# Mutating a nanobody against an actinomycete ABM domain

The nanobody covered a helical face of an ABM domain-containing protein from Actinomycetes, along with the adjoining strand and a nearby loop. All structures and binding outcomes here were computed, and none came from an assay.

Target: MDRPCTLTSWRVLPGQVDAFLDTARQLAEVLRQLPGAPGNLTLIQSVEDPAVFHSIGWFHSEGELEAMRRDTAARQLLEHLVTLSAECRPSAHRVIYPDR

Starting nanobody: QVQLQESGGGLVQAGGSLRLSCAASGRIESLNVMGWYRQAPGKERELVATISRSGTPMYADSVRGRFTIARDNAKNTVYLQMNSLNPEDTAVYYCNALRIGEDLTEVTSYWGQGTQVTVSS

Structure prediction before any mutation:
């Protein structure tokens, strides 16, 4: 019931937004293929600062979140997102009330 | 608690080669990614190349095929071999190292002081 999620705030380096978006798309695909219960990635961009993005990783359980953290492809893609960014502020959360 | 010291910069003619080195010291055993960035006068800092702890490299399109990044874990050193240099490669080159926590809630970035690379025509 209380699904875990991750929230990461990013400020992407100039000229790197296209690479960042491509890498995030690849990460979303890896999350959908996780064994057991697939994860999902939501990525939003600030209207006020187009270099600023927020990503939300949605997982079925703590087990699937841990599977992502140990997945070699997912970890490499996350590391690449970090290298394309001037700032990265990750955090972990629980879904309290999903209006869907 | 991590210090990065670059070396190997200098002046070179177009078409030439240089090898940059970055020696890491301090608490280096958990550095996830090391890499090189550069900043030319009047421009913003840009990614050049990175290498993961496992040795997987990644390159900016502008340097792919000309630059090679390598990591020597025994010496705690990362190298950037730069071939076929042109004047557009002129910049201060900065070494970078990233520590990413196991639960992904902590990201720490370490930077060197920079080394000047100047490519004359």
């Amino acid at each position: 019931m209380d699904r875990p999620c991750t929230l990461t705030s990013w400020r992407v380096l100039p000229g790197q937004v296209d690479a960042f978006l491509d890498t995030a798309r690849q990460l979303a695909e890896v999350l959908r293929q996780l064994p057991g219960a697939p994860g999902n990635l939501t990525l939003i961009q600030s209207v006020e600062d187009p270099a600023v993005f927020h990503s939300i990783g949605w997982f079925h359980s703590e087990g699937e979140l841990e599977a992502m953290r140990r997945d070699t492809a997912a970890r490499q893609l996350l590391e690449h997102l970090v290298t394309l960014s001037a700032e990265c502020r990750p955090s972990a959360h629980r879904v309290i009330y999903p209006d869907r | 608690q991590v210090q990065l010291q670059e070396s190997g910069g200098g002046l070179v003619q177009a078409g030439g080669s240089l090898r940059l080195s970055c020696a890491a010291s301090g608490r280096i055993e958990s550095l996830n990614v090391m890499g090189w960035y550069r900043q030319a006068p009047g421009k913003e800092r840009e990614l050049v190349a990175t290498i993961s702890r496992s040795g997987t490299p990644m390159y900016a399109d502008s340097v792919r095929g000309r630059f090679t990044i390598a990591r020597d874990n025994a010496k705690n050193t990362v190298y950037l071999q730069m071939n076929s240099l042109n004047p557009e490669d002129t910049a201060v080159y900065y070494c970078n190292a990233l520590r990413i926590g196991e639960d992904l809630t902590e990201v720490t970035s370490y930077w060197g002081q920079g080394t000047q690379v100047t490519v004359s025509s």

Residues are numbered sequentially along each chain, without an antibody scheme. Mutations were always in the nanobody, and each mutant was compared with the current lead, initially the starting design.

## The loops over the target helix

The first mutant combined I100→Y and V107→A in CDR3. I100 had rested against target E79, and V107 against target V82 and P90. Predicted binding was weaker, with no reliable pose. Crowding by tyrosine or lost nonpolar contact at alanine could have been responsible.

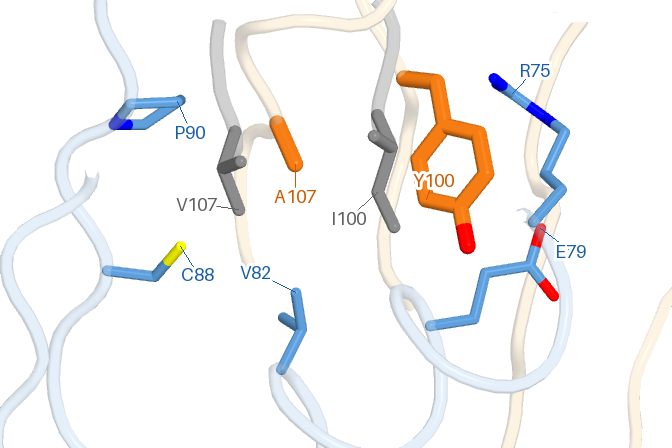
I100→Y and V107→A overlaid on the earlier pose near target E79, V82 and P90, with old side chains gray, new ones orange and target residues blue. Here and below, any dashes link polar atoms that lie close in one sampled model; the description keeps to bonds found in a majority of the models.

M58→L in CDR2 came with L98→D in CDR3, replacing residues that met target H80 and V82, respectively. The modelled interface deteriorated, and its geometry became uncertain. A carboxylate beside valine may have been costly to bury.

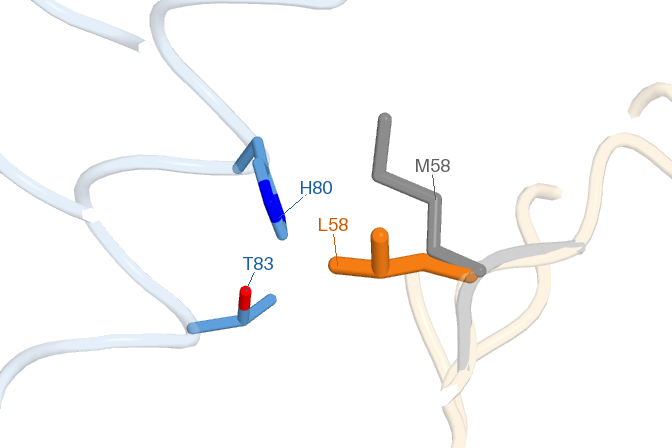
M58→L overlaid on the earlier pose, with target H80 and T83.

In CDR1, N32→Y and V33→R replaced an asparagine that grazed target R75 and E79 and a valine seated against E79. This mutant was predicted to bind more weakly and could not be placed reliably. Arginine might have paired with the glutamate, but perhaps the larger side chains lacked room.

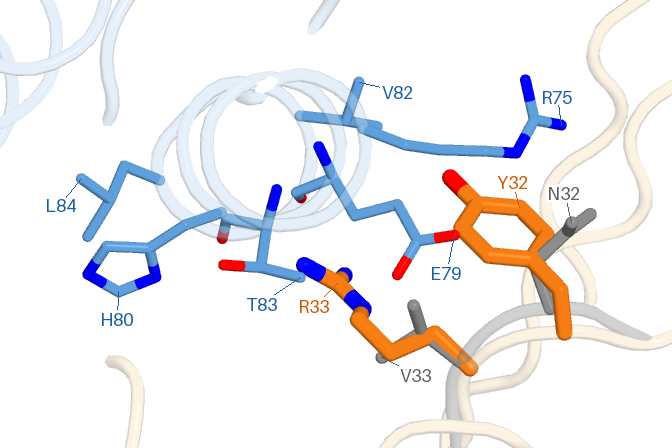
V33→R and N32→Y overlaid on the earlier pose near target R75, E79 and T83.

S54→R changed a CDR2 residue with no lasting target contact, while L98→I changed the leucine on target V82. Predicted binding was essentially unchanged, and neither was kept. R54 stayed clear of the target, while I98 reached T83 as well as V82.

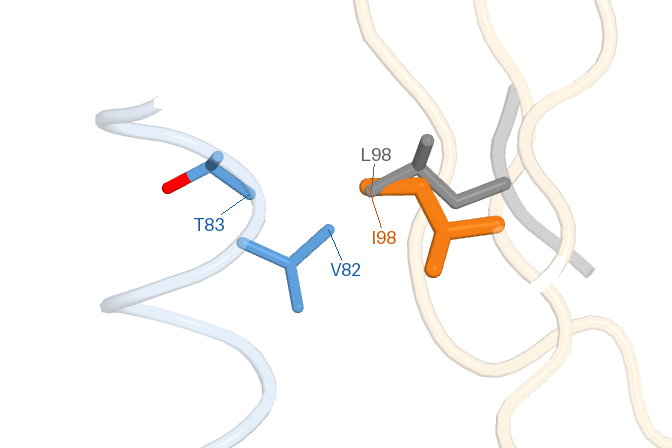
L98→I with target V82 and T83.

## CDR2 and the CDR3 flank

S52→N in CDR2 and S109→F in CDR3 replaced serines that had no persistent contact with the target. Predicted binding was much stronger, and this mutant became the current lead. N52 brushed target Q76 and E79, and F109 lay against V82. Covering that valine with a ring plausibly helped, though neither mutation was tested alone.

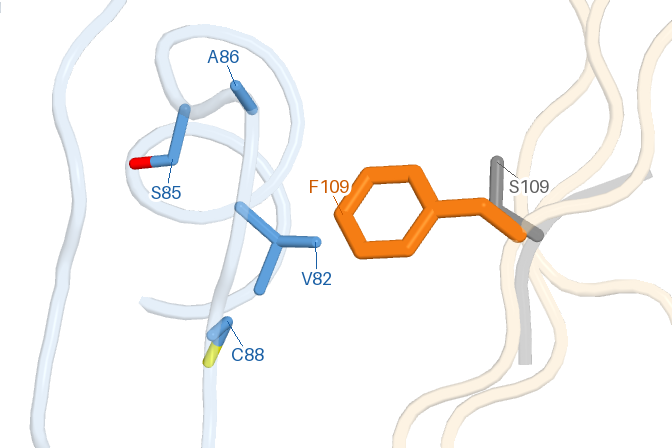
S109→F with target V82, S85, A86 and C88.

I100→H and F109→L altered residues that both touched target V82. In this lead, I100 also met target E79 and made a backbone hydrogen bond to R75. The predicted effect was strongly negative, and no dependable pose emerged. A polar ring and a smaller hydrophobe may have covered the valine poorly.

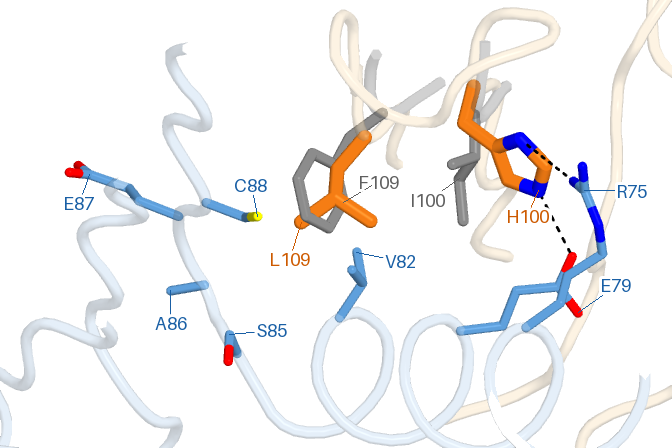
F109→L and I100→H near target R75, E79 and V82.

Next, V33→I enlarged the residue against target E79, and F109→Q removed the ring from target V82. The modelled interface deteriorated sharply. I33 touched E79 and T83, while Q109 hydrogen-bonded to the target's S85 backbone but left V82. That bond may have been a poor exchange for nonpolar contact, or I33 may have crowded the helix.

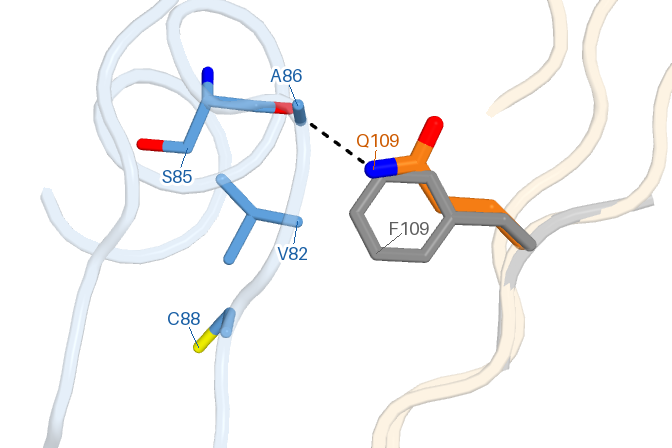
F109→Q with target V82, S85, A86 and C88.

## The CDR3 tip and the edges of the site

M58→H and L104→Q replaced the methionine on target H80 and a CDR3 leucine against target M68 and R69. The pair was predicted to improve binding and was carried forward. H58 stayed with H80, Q104 met R69 and L78, and nanobody V33 gained contact with target T83. More polar side chains may suit these histidine and arginine neighbours, although their separate effects were unresolved.

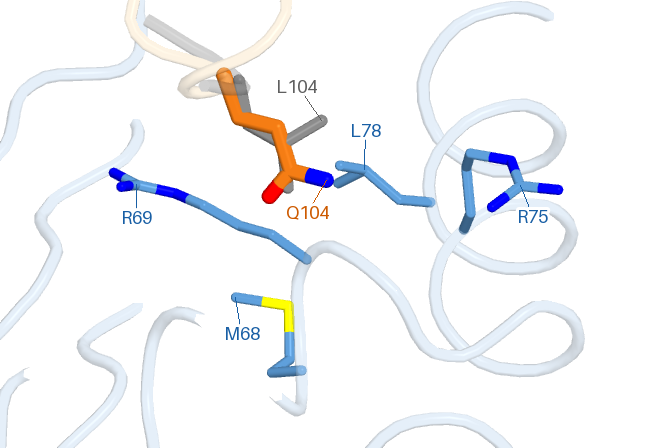
L104→Q with target M68, R69, R75 and L78.

I100→N and Q104→D changed the residues lying against target E79 and against target R69 and L78, respectively. Predicted binding was far weaker, with no trustworthy pose. Although aspartate could complement R69, these compact polar side chains may have given up too much packing.

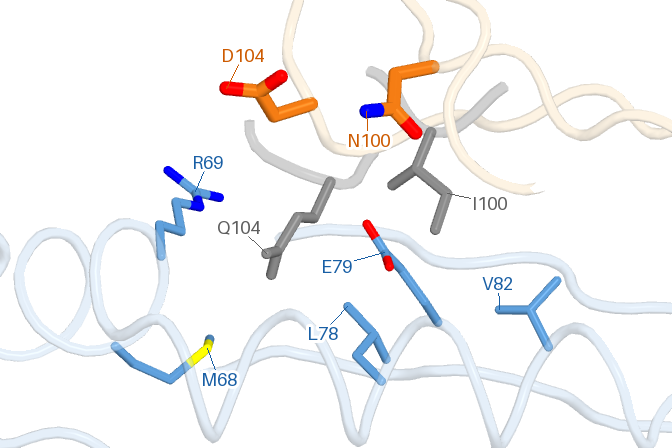
Q104→D and I100→N overlaid on the earlier pose near target R69, L78 and E79.

S54→G removed a side chain that skimmed target Q76, and F109→K replaced a ring now spanning target V82, E87 and C88. The predicted effect was neutral, so the current lead stood. G54 had no lasting contact. K109 retained contact with V82 and hydrogen-bonded to the target backbone at V82 and S85. Its hydrocarbon stem and amino tip together may have compensated for the ring.

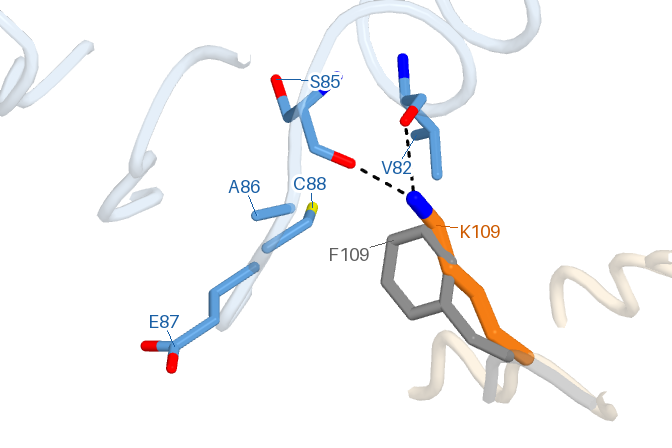
F109→K with target V82, S85, E87 and C88.

H58→Q replaced the ring against target H80, and E106→V a CDR3 glutamate that only grazed target P90. The mutant was predicted to bind much more weakly. Yet Q58 still lay against H80 and added a hydrogen bond to it, while V106 still grazed P90. The contacts did not explain the loss.

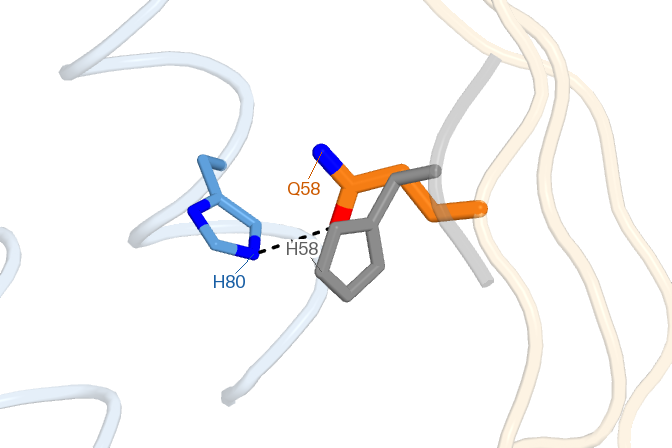
H58→Q with target H80.

D103→Q changed a CDR3 residue whose backbone bonded to target R69, and V107→L enlarged the residue on target C88 and P90. Predicted binding held about level, and neither was adopted. Q103 kept the backbone bond and added a side-chain bond to R69, while L107 also reached V82. Nanobody H58 gained target Q16 and L84, and nanobody L47 moved from target T83 to L84. However, F109 lost target E87 and C88, so gains and losses may have cancelled.

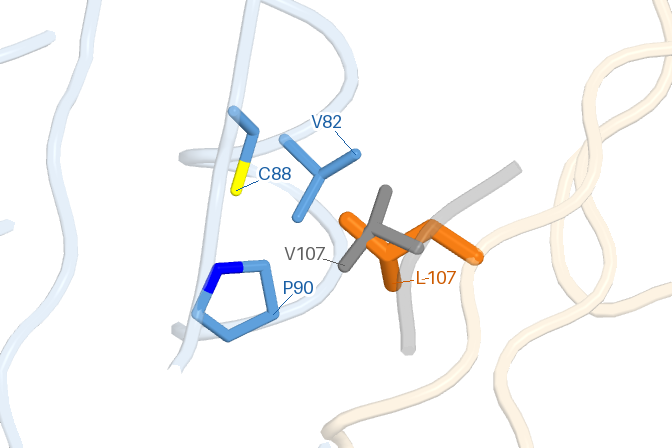
V107→L with target V82, C88 and P90.

I100→Y returned with F109→P, replacing the residues on target E79 and on target V82, E87 and C88. The combination was predicted to impair binding severely and gave no credible pose. Tyrosine may again have fitted poorly, and proline could have distorted the backbone while removing the ring's contacts.

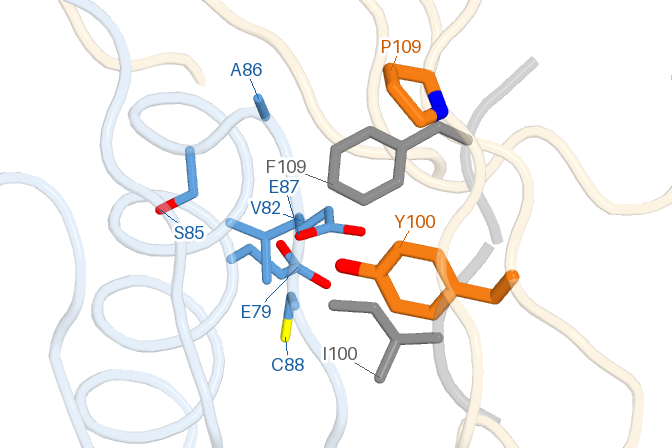
F109→P and I100→Y near target E79, V82, E87 and C88.

## Around target Q76 and E79

T56→I changed a CDR2 residue in glancing contact with target Q76, and L98→I a leucine now touching target V82 and T83. The modelled interface improved, making this the current lead. I56 settled against Q76, I98 kept the leucine's partners, and nanobody N52 gained a hydrogen bond to target E79. Since L98→I had been neutral alongside S54→R, I56 seemed the likelier contributor, although the backgrounds differed.

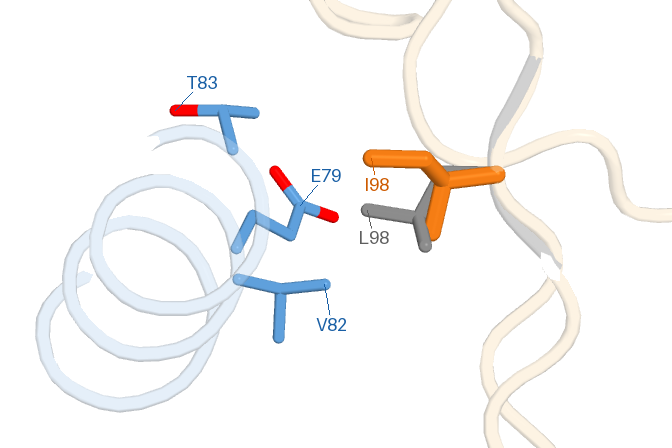
L98→I with target E79, V82 and T83.

N52→Y replaced the asparagine bonded to target E79, and D103→E lengthened the residue whose backbone bonded to target R69. The predicted effect was negative and large. Y52 lay against E79 and H80 and hydrogen-bonded to H80, E103 kept the backbone bond, and nanobody N32 now bonded to E79. Losing the N52 bond or accommodating a bulky ring may have outweighed these additions.

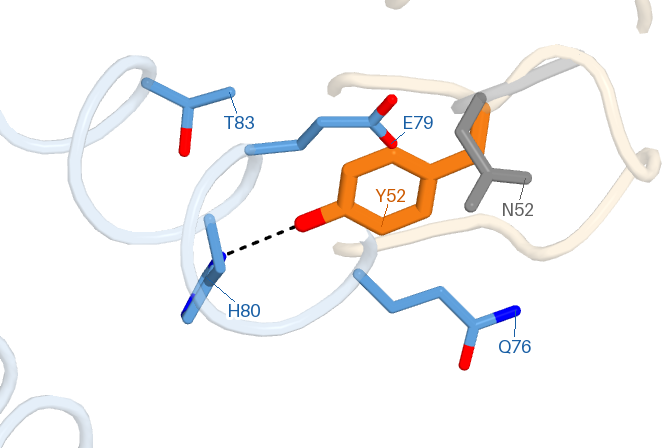
N52→Y with target Q76, E79, H80 and T83.

In CDR1, I28→T altered a residue away from the target, and N32→D one that brushed target E79. Predicted binding stayed much the same, and the lead was retained. T28 remained out of contact. D32 formed a salt bridge with target R75 but sat near the like-charged E79, so attraction and repulsion may have balanced. Nanobody I100, G101 and F109 also gained contacts with target V82, R75 and A86, respectively.

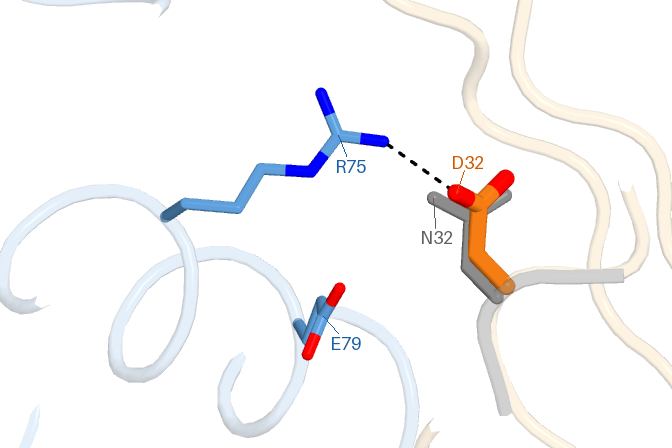
N32→D with target R75 and E79.

## The whole interface

The best design carried S52→N, T56→I, M58→H, L98→I, L104→Q and S109→F. It had a confidently modelled interface and was predicted to bind far more tightly than the start.

Final nanobody: QVQLQESGGGLVQAGGSLRLSCAASGRIESLNVMGWYRQAPGKERELVATINRSGIPHYADSVRGRFTIARDNAKNTVYLQMNSLNPEDTAVYYCNAIRIGEDQTEVTFYWGQGTQVTVSS

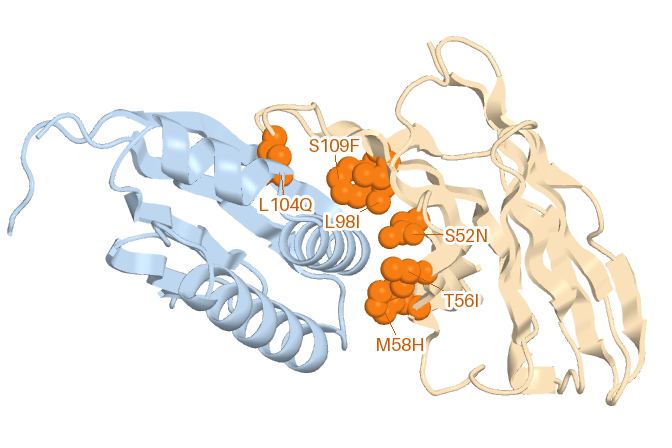
The final complex, with the target pale blue, the nanobody pale orange and side chains that differ from the start as orange spheres.

The predictions favored nonpolar cover over target V82 and T83 and the adjoining strand, supplied by nanobody V33, I98, V107 and F109. Lysine appeared tolerable at position 109, where it kept the V82 contact. Along the target helix, they favored I100 and a compact hydrogen-bond donor, N52, at E79, with I56 at Q76, H58 at H80 and Q104 at R69 and L78. Nanobody Y37 and E44, never mutated, met target L13 and P14, while L47 and T50 met T83.

The predictions argued against replacing I100 with aromatic or polar residues, putting an acid at 98, enlarging 33 or 52 beyond valine and asparagine, and using leucine, glutamine or proline at 109. Each warning rests on paired mutations. Extra hydrogen bonds or a salt bridge did not guarantee stronger predicted binding, and the favored designs added contacts while preserving the packing around target E79, V82 and T83.